An arginine, set between a serine and a threonine at the start of a helix, is the most distinctive residue of this site. It belongs to the target, an HTH luxR-type domain-containing protein from Hyphomicrobiales.

Target sequence: MADVQEVVLSERERQCLRWVEKGKSSWAIAVILGVSENTVNFHVKNAMRKLETTSRTQCVVKARRLGLLD

The starting binder was this nanobody: QVQLVETGGGLVQPGGSLRLSCTASGFSSRIFMENWVRQAPGKGLEWLSGIDVRSGSTYYADSVKGRFTISRDNAKNTLYLQMNSLQPDDTAVYFCAKGRRLSDDDDDDDVETIWGQGTQVTVSS

Computed backbone of the complex, before any changes:
Amino acid sequence: MADVQEVVLSERERQCLRWVEKGKSSWAIAVILGVSENTVNFHVKNAMRKLETTSRTQCVVKARRLGLLD
Amino acid sequence: QVQLVETGGGLVQPGGSLRLSCTASGFSSRIFMENWVRQAPGKGLEWLSGIDVRSGSTYYADSVKGRFTISRDNAKNTLYLQMNSLQPDDTAVYFCAKGRRLSDDDDDDDVETIWGQGTQVTVSS
Repeated sequence: MADVQEVVLSERERQCLRWVEKGKSSWAIAVILGVSENTVNFHVKNAMRKLETTSRTQCVVKARRLGLLD
Repeated sequence: QVQLVETGGGLVQPGGSLRLSCTASGFSSRIFMENWVRQAPGKGLEWLSGIDVRSGSTYYADSVKGRFTISRDNAKNTLYLQMNSLQPDDTAVYFCAKGRRLSDDDDDDDVETIWGQGTQVTVSS
């Protein structure tokens, strides 16, 4: 059981956030990962919700600081 | 292609103030969440503040709350960070980052983050 202090990101969420961190758009990430842009947006939105953040910028910075993108 | 340019960095004495600006070079639309982030020497990124362009809601990291103020000038489409009571640990490269959405719908998520190149802030006597 995960609580707020034990956030678990899926592998796809981590993959998407690593590319967000490198400045790639959802369209570019979709091309890189071989999925739809909507799928990328879904994963980033889920990560944002899990990390309780208001933007993908805040999300990726927080995820890296918590060691979730290693 | 949109590029963001930060200005207003520089050398300032402890206790001093600076105001950073972030402007877009090129056309931009559907920008709704705007952020300031910094990176101190040898450290990771630290998110400082965000503003929702449409609602005006502002958000701050605890480390800067009360000392830093995010704002924007809608007519000039310019993002600001007013930094007061600066101390040596505020020394960093400061970046603006702006989220772009697929449409003007308030419920859409960001589909792209546009990062600036950064401006150096050095707090030292």

Every structure here, like every gain, loss or lack of change, was estimated by computation rather than measured. Numbering is sequential along each chain and follows no antibody scheme.

At the outset, the binder's CDR3 ran past target Lys45, Arg56, Ser26 and Ser25. Binder Met33, Asn35 and Tyr59 covered target Thr54, Ser55 and Thr57, while framework residues Leu45, Trp47 and Trp115 lay along the target helix bearing Thr57, Gln58 and Val61.

The first round put arginine in place of the binder's Asp109 and isoleucine in place of Thr113, and the variant was far inferior to the start by the score. Asp109 had rested against target Lys45, while Thr113 had only grazed target Gly23, Arg56 and Thr57. No reliable binding mode was predicted for the variant. An arginine beside a lysine could be repulsive, though either mutation may have been responsible.

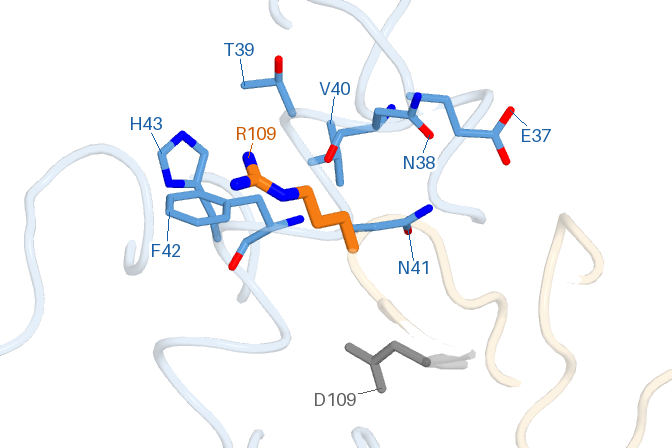
Arginine in place of binder Asp109 is overlaid on the earlier pose near target Glu37 to His43, with the old side chain gray, the new one orange and target residues blue. In every panel, a dashed line is a polar contact in that particular model; the text counts only contacts that most of the models share.

Tyrosine in place of Ala97, with serine in place of Thr113, was also far inferior to the start. The binder's alanine had sat against target Thr57, and the variant could not be placed with confidence. A spot that suits a methyl group may simply have had no room for an aromatic ring.

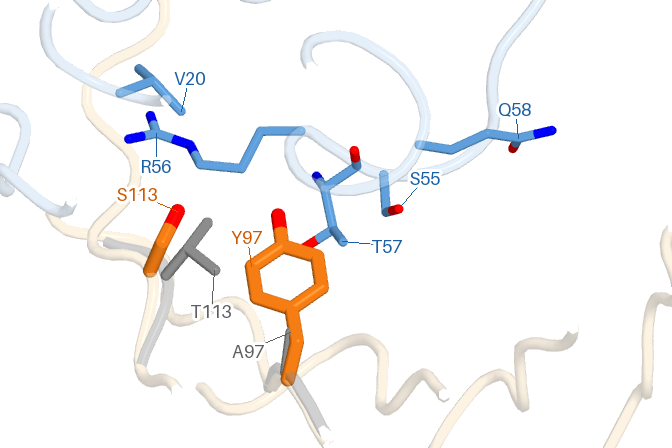
Binder Tyr97 and Ser113 replace alanine and threonine, overlaid on the earlier pose beside target Val20, Arg56 and Thr57.

Round three combined tryptophan in place of Met33 with glutamate in place of both Asp109 and Thr113. By the score, the start was far superior. Binder Met33 had lain against target Thr54 and Ser55, where a rigid indole might fit less easily than a flexible chain. Keeping the negative charge at binder position 109 was not enough to preserve a dependable model of the complex.

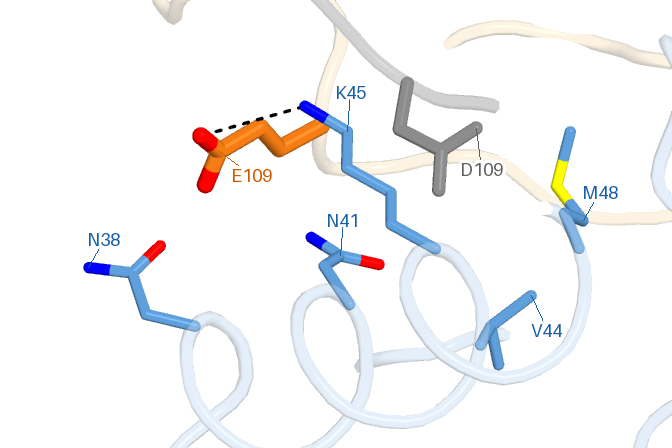
Glutamate in place of binder Asp109 is shown with target Asn41, Val44 and Lys45.

Next came threonine in place of the binder's Ser57, leucine in place of Arg100 and glutamate in place of Asp106, a combination far inferior to the start. None of the original residues had touched the target steadily, yet the predicted placement became uncertain. The contacts did not explain this result.

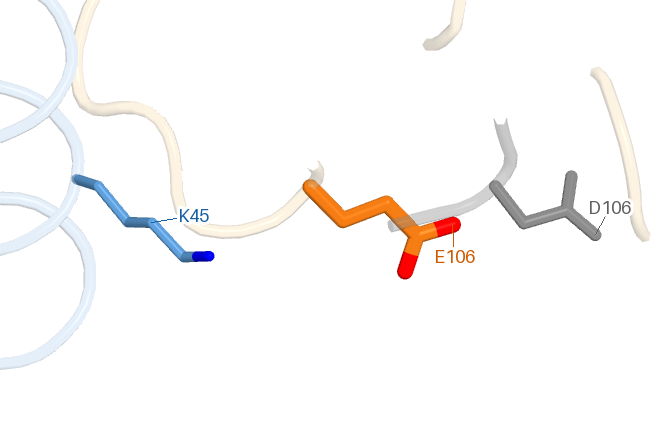
Glutamate in place of binder Asp106 is superimposed on the earlier pose with target Lys45.

With glycine in place of Tyr59, arginine in place of Asp110 and isoleucine in place of Glu112, the binder was again far inferior to the start by the score. Tyr59 had covered target Thr54, Asp110 had hydrogen-bonded through its backbone to target Arg56, and Glu112 had leaned on target Ser25. No trustworthy arrangement emerged, perhaps because the mutations removed an aromatic contact while bringing two arginines together.

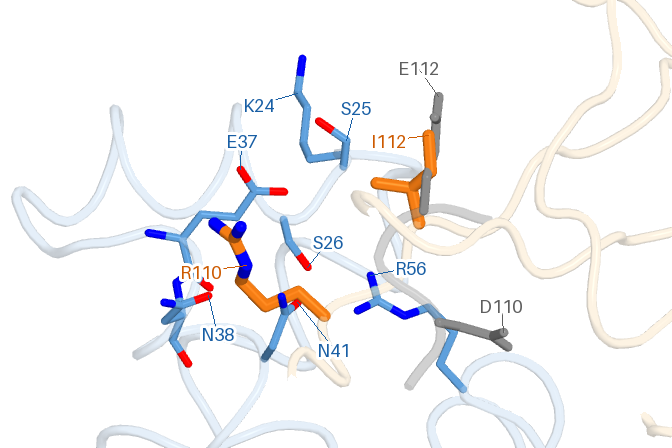
Binder Arg110 and Ile112 replace aspartate and glutamate, overlaid on the earlier pose near target Ser25, Ser26, Glu37 and Arg56.

Round six placed tyrosine in place of both Met33 and Asp109, and asparagine in place of Val111. The start remained far superior. Binder Val111 had paired its backbone with that of target Ser26 and also hydrogen-bonded to target Arg56. Asparagine favors different backbone shapes and could have disturbed this arrangement, but the complex was too uncertain to separate that effect from the bulk of two new rings.

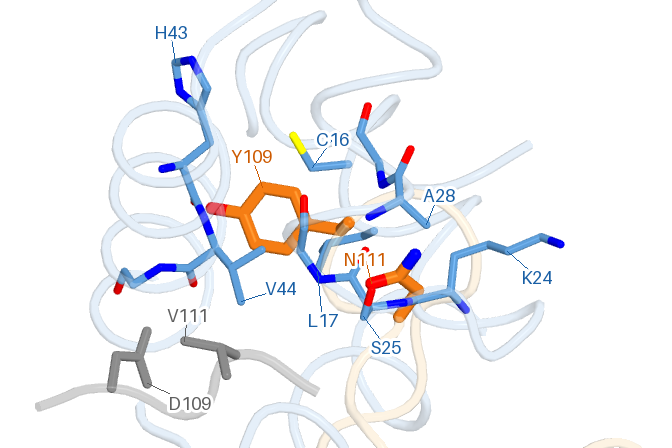
Binder Tyr109 and Asn111 replace aspartate and valine, drawn on the earlier pose with target Ser25, Ser26 and Lys45.

Tryptophan in place of Asp109 and leucine in place of Asp110 likewise gave a binder far inferior to the start. The aspartates had contacted target Lys45 and Arg56, respectively, and their replacements left no well-defined binding mode. Hydrophobic side chains were probably poor partners for this basic patch.

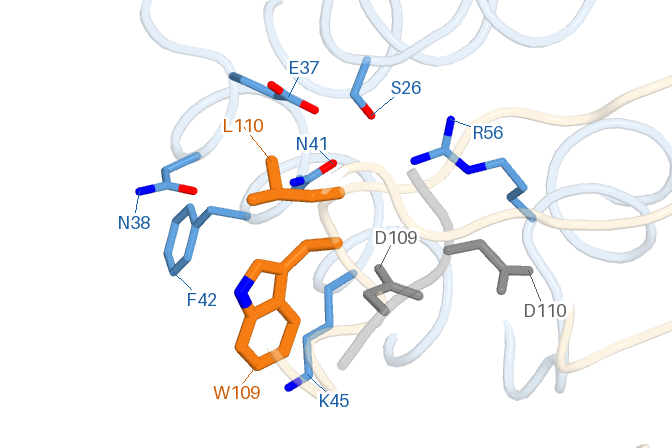
Binder Trp109 and Leu110 replace the two aspartates, overlaid on the earlier pose near target Asn41, Lys45 and Arg56.

Round eight put threonine in place of Ser28 and glutamate in place of Asp108, and this binder was superior to the start by the score. Position 28 made no steady contact before or after. Asp108 had made none either, but Glu108 reached target Asn41 and Lys45 and formed a salt bridge with the lysine. Its extra methylene plausibly supplied the reach, although neither mutation was tested alone.

Elsewhere, binder Asp110 gained a hydrogen bond to the backbone of target Arg56, binder Ala97 eased away from target Thr57, and binder Asp106 approached the like charge of target Glu37. Both mutations were carried forward in the best design so far.

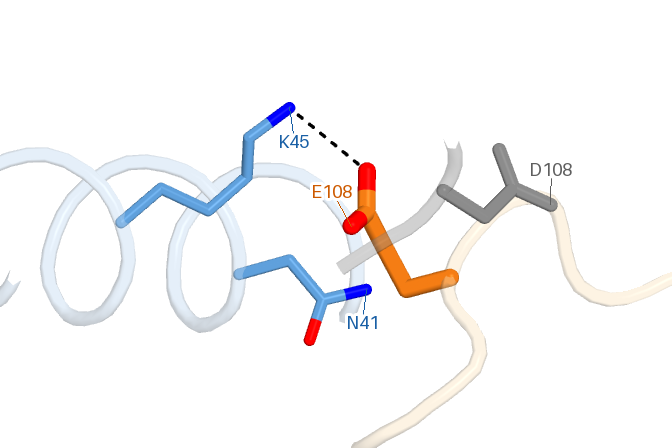
Glutamate in place of binder Asp108 is shown beside target Asn41 and Lys45.

On that background, leucine in place of Met33, lysine in place of Asp106 and valine in place of Thr113 proved far inferior. A lysine might have been expected to relieve repulsion from target Glu37, but no convincing complex was predicted. Any such benefit may have been outweighed by branching at binder position 33, next to target Ser55, or by the loss of the Thr113 hydroxyl.

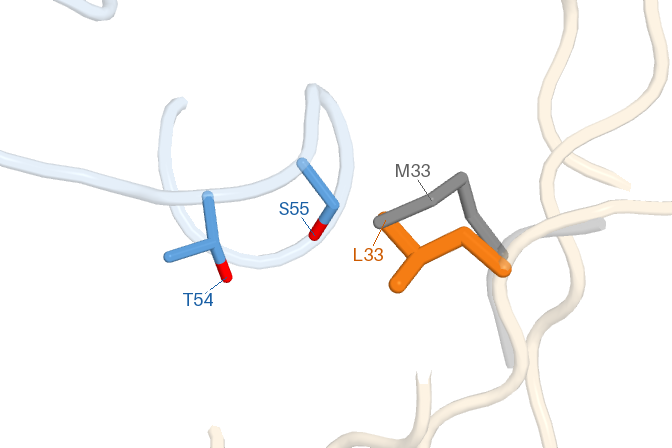
Leucine in place of binder Met33 is laid over the earlier pose beside target Thr54 and Ser55.

The tenth round tried threonine in place of Asp106, glutamate in place of Asp110 and tyrosine in place of Glu112. The best design so far was superior by a wide margin. Binder Asp110 had exchanged hydrogen bonds with target Arg56, and binder Glu112 had touched target Ser25. The variant's contacts could not be read reliably, but a longer acid at 110 may have kept the charge while spoiling the geometry.

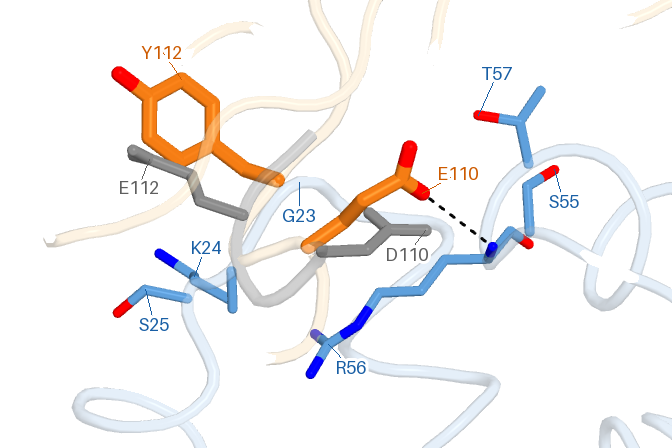
Binder Glu110 and Tyr112 replace aspartate and glutamate near target Lys24, Ser25 and Arg56.

Aspartate in place of both Ser29 and Glu108, together with isoleucine in place of Thr113, left the binder far inferior by the score. Ser29 had made no steady contact and Thr113 only glancing ones, whereas Glu108 had formed the salt bridge to target Lys45. Shortening it may have contributed, but the start had carried Asp108 too, so that change alone seemed unlikely to explain why the variant's placement became unreliable.

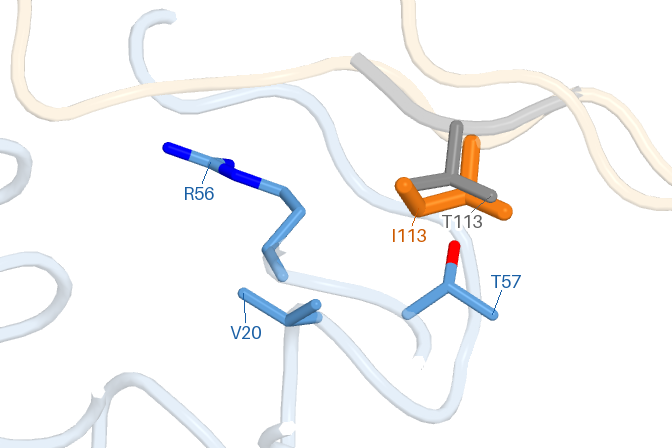
Isoleucine in place of binder Thr113 is overlaid on the earlier pose with target Val20, Arg56 and Thr57.

Round twelve introduced aspartate in place of Asn35, tryptophan in place of Tyr59 and tyrosine in place of Val111. By the score, it was superior to the best design so far. Binder Asp35 kept the hydrogen bond to target Ser55 and the contact with Thr57, and binder Trp59 still covered target Thr54. Binder Tyr111 gave up valine's backbone pairing with target Ser26 but engaged target Arg56 more fully, keeping the existing hydrogen bond, packing against the arginine and bonding to its backbone.

The loop around it adjusted too. Binder Leu102 and Asp110 settled against target Ser25, and Asp110 bonded to the backbone of target Ser26. Binder Asp106 left target Glu37, while binder Glu108 stopped packing against target Asn41 and Lys45. The gain may have reflected this reseating of CDR3, and all three mutations were kept.

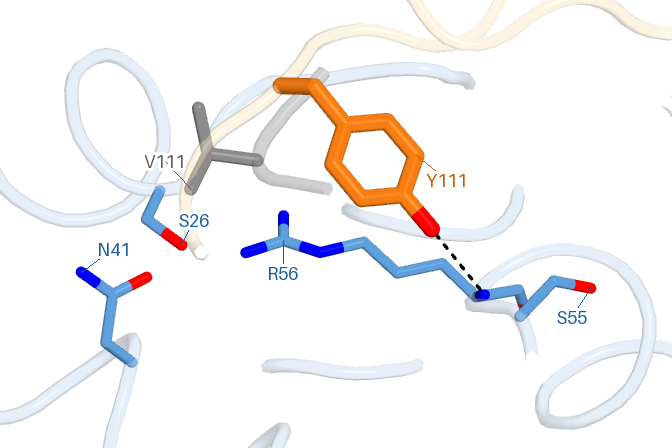
Tyrosine in place of binder Val111 is shown with target Ser26, Asn41, Ser55 and Arg56.

Tyrosine in place of both Asp35 and Ala97, plus isoleucine in place of Asp109, was far inferior to this new design. Binder Asp35 and Ala97 had both been near target Thr57, where two rings would probably be crowded. Binder Asp109 had by now formed a salt bridge with target Lys45, which isoleucine could not supply. The prediction offered no credible alternative arrangement.

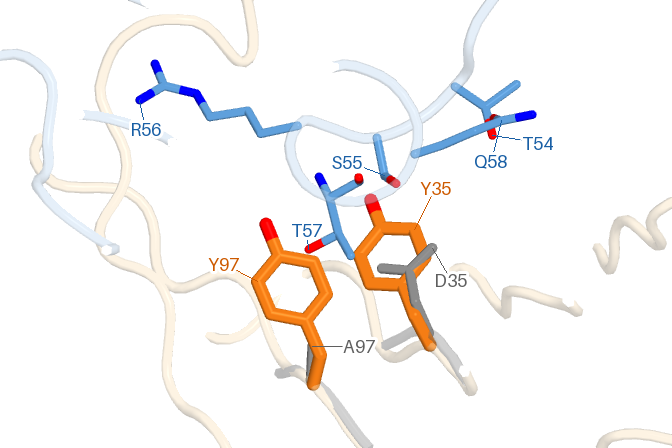
Tyrosines in place of binder Asp35 and Ala97 are superimposed on the earlier pose along target Thr54 to Gln58.

In round fourteen, aspartate in place of Leu102 and proline in place of Asp110 made the binder far inferior by the score. Leu102 had packed against target Ser25 and Trp27, whereas the aspartate sat near the like charge of target Glu37. Asp110 had hydrogen-bonded to target Ser26 and to the backbone of both Ser26 and Trp27, but proline, with no polar side chain, merely brushed them. Binder Thr113 also lost a backbone pairing it had acquired with target Gly23. Both mutations could plausibly have loosened the loop's predicted grip.

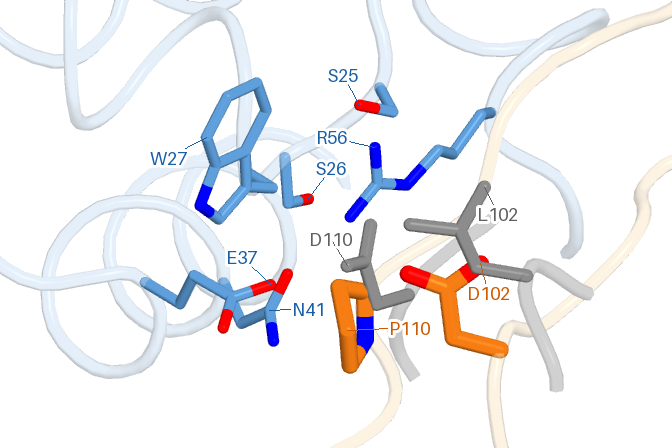
Binder Asp102 and Pro110 replace leucine and aspartate among target Ser25, Ser26, Trp27 and Glu37.

The next round put tyrosine in place of Trp59 and valine in place of Tyr111, and the best design so far was far superior to the result. Binder Tyr59 still touched target Thr54, and binder Val111 regained its backbone pairing with target Ser26. However, valine lacked tyrosine's hydrogen bonds with target Arg56, and binder Asp110 lost its packing against target Ser25 and its bonds to Ser26. Since binder Asp35 remained, it could not account for round twelve alone. One or both aromatic residues evidently mattered.

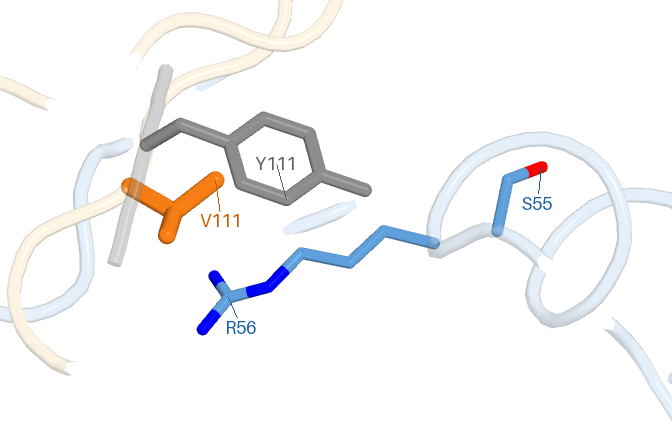
Valine in place of binder Tyr111 is shown beside target Ser55 and Arg56.

A binder with glycine in place of Arg100, valine in place of Tyr111 and isoleucine in place of Thr113 was inferior by the score. It shifted on the target, and Ile113 packed against target Val20, Arg56 and Thr57 instead of pairing with Gly23. Gly100 and Val111 made only glancing contacts. Binder Leu102 and Asp110 came away from target Ser25, and Asp110 lost its bond to the target's Ser26 backbone. The new hydrophobic contact apparently did not repay these losses.

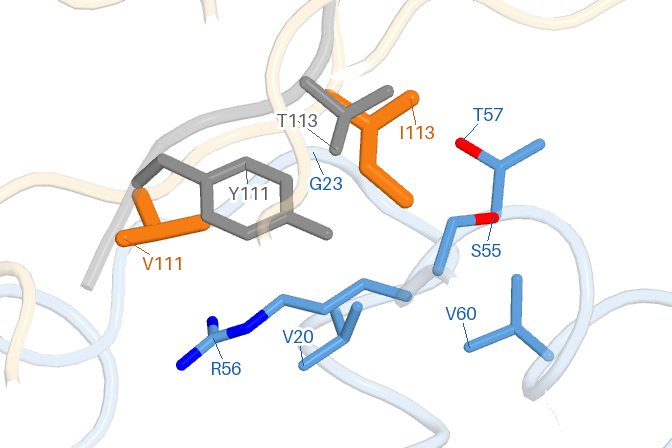
Binder Ile113 and Val111 replace threonine and tyrosine near target Val20, Gly23, Arg56 and Thr57.

Round seventeen, with tyrosine in place of Asp109, isoleucine in place of Asp110 and leucine in place of Thr113, was far inferior to the best design so far. Binder position 109 traded its bonds with target Lys45 and Arg56 for a backbone hydrogen bond to target Asn41. Binder Ile110 only skimmed the surface, and Leu113 rested on target Thr57 without pairing with Gly23. Binder Glu112 returned to target Ser25, but such packing seemed a poor substitute for the polar network.

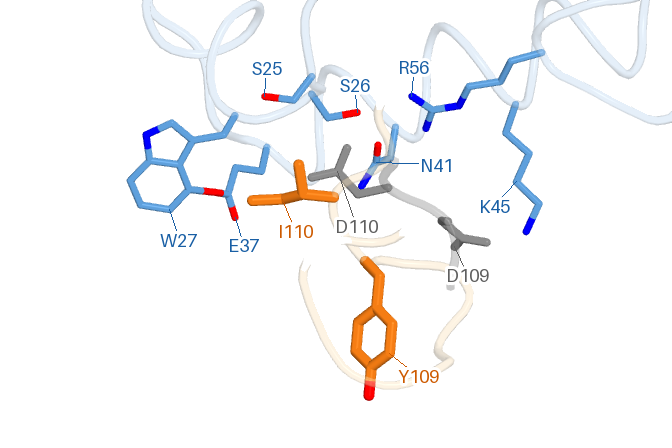
Binder Tyr109 and Ile110 replace the aspartates near target Ser26, Asn41, Lys45 and Arg56.

The best design overall came from round twelve and was far superior to the start by the score, with a confidently predicted interface. It carried threonine in place of Ser28, aspartate in place of Asn35, tryptophan in place of Tyr59, glutamate in place of Asp108 and tyrosine in place of Val111.

Final sequence: QVQLVETGGGLVQPGGSLRLSCTASGFTSRIFMEDWVRQAPGKGLEWLSGIDVRSGSTWYADSVKGRFTISRDNAKNTLYLQMNSLQPDDTAVYFCAKGRRLSDDDDEDDYETIWGQGTQVTVSS

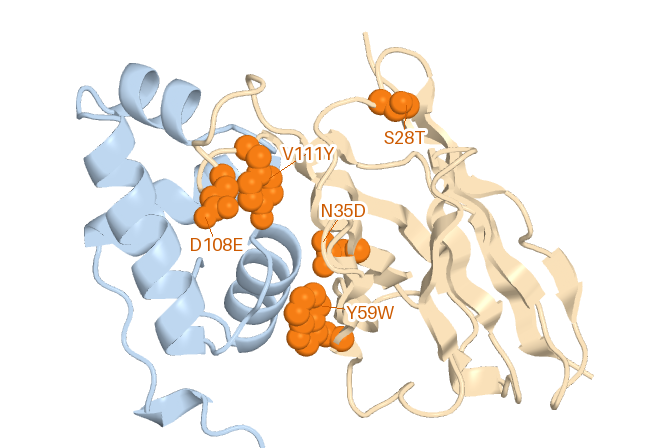
The whole final complex is shown with the target pale blue, the binder pale orange and the side chains that differ from the start as orange spheres.

Against this target, the predictions favored a CDR3 with precisely placed polar groups: binder Asp109 for target Lys45, a short acid at binder position 110 for target Ser26 and Trp27, and binder Thr113 pairing its backbone with target Gly23. They also favored hydrophobic Leu102 on the binder against target Ser25 and Trp27 and, taken as a pair, binder Tyr111 on target Arg56 and binder Trp59 on target Thr54. Flexible Met33 and hydrogen-bonding Asp35 on the binder met target Ser55, while framework Val37, Leu45, Glu46, Trp47 and Trp115, never varied, covered the target helix from Thr57 to Arg65.

The predictions disfavored replacing binder Asp109 or Asp110, even with glutamate, putting rings at binder positions 33, 35 or 97, making position 113 hydrophobic, or introducing an acid at 102 near target Glu37. Because every round changed several residues, these preferences rested on combinations and remained inferences for any single position.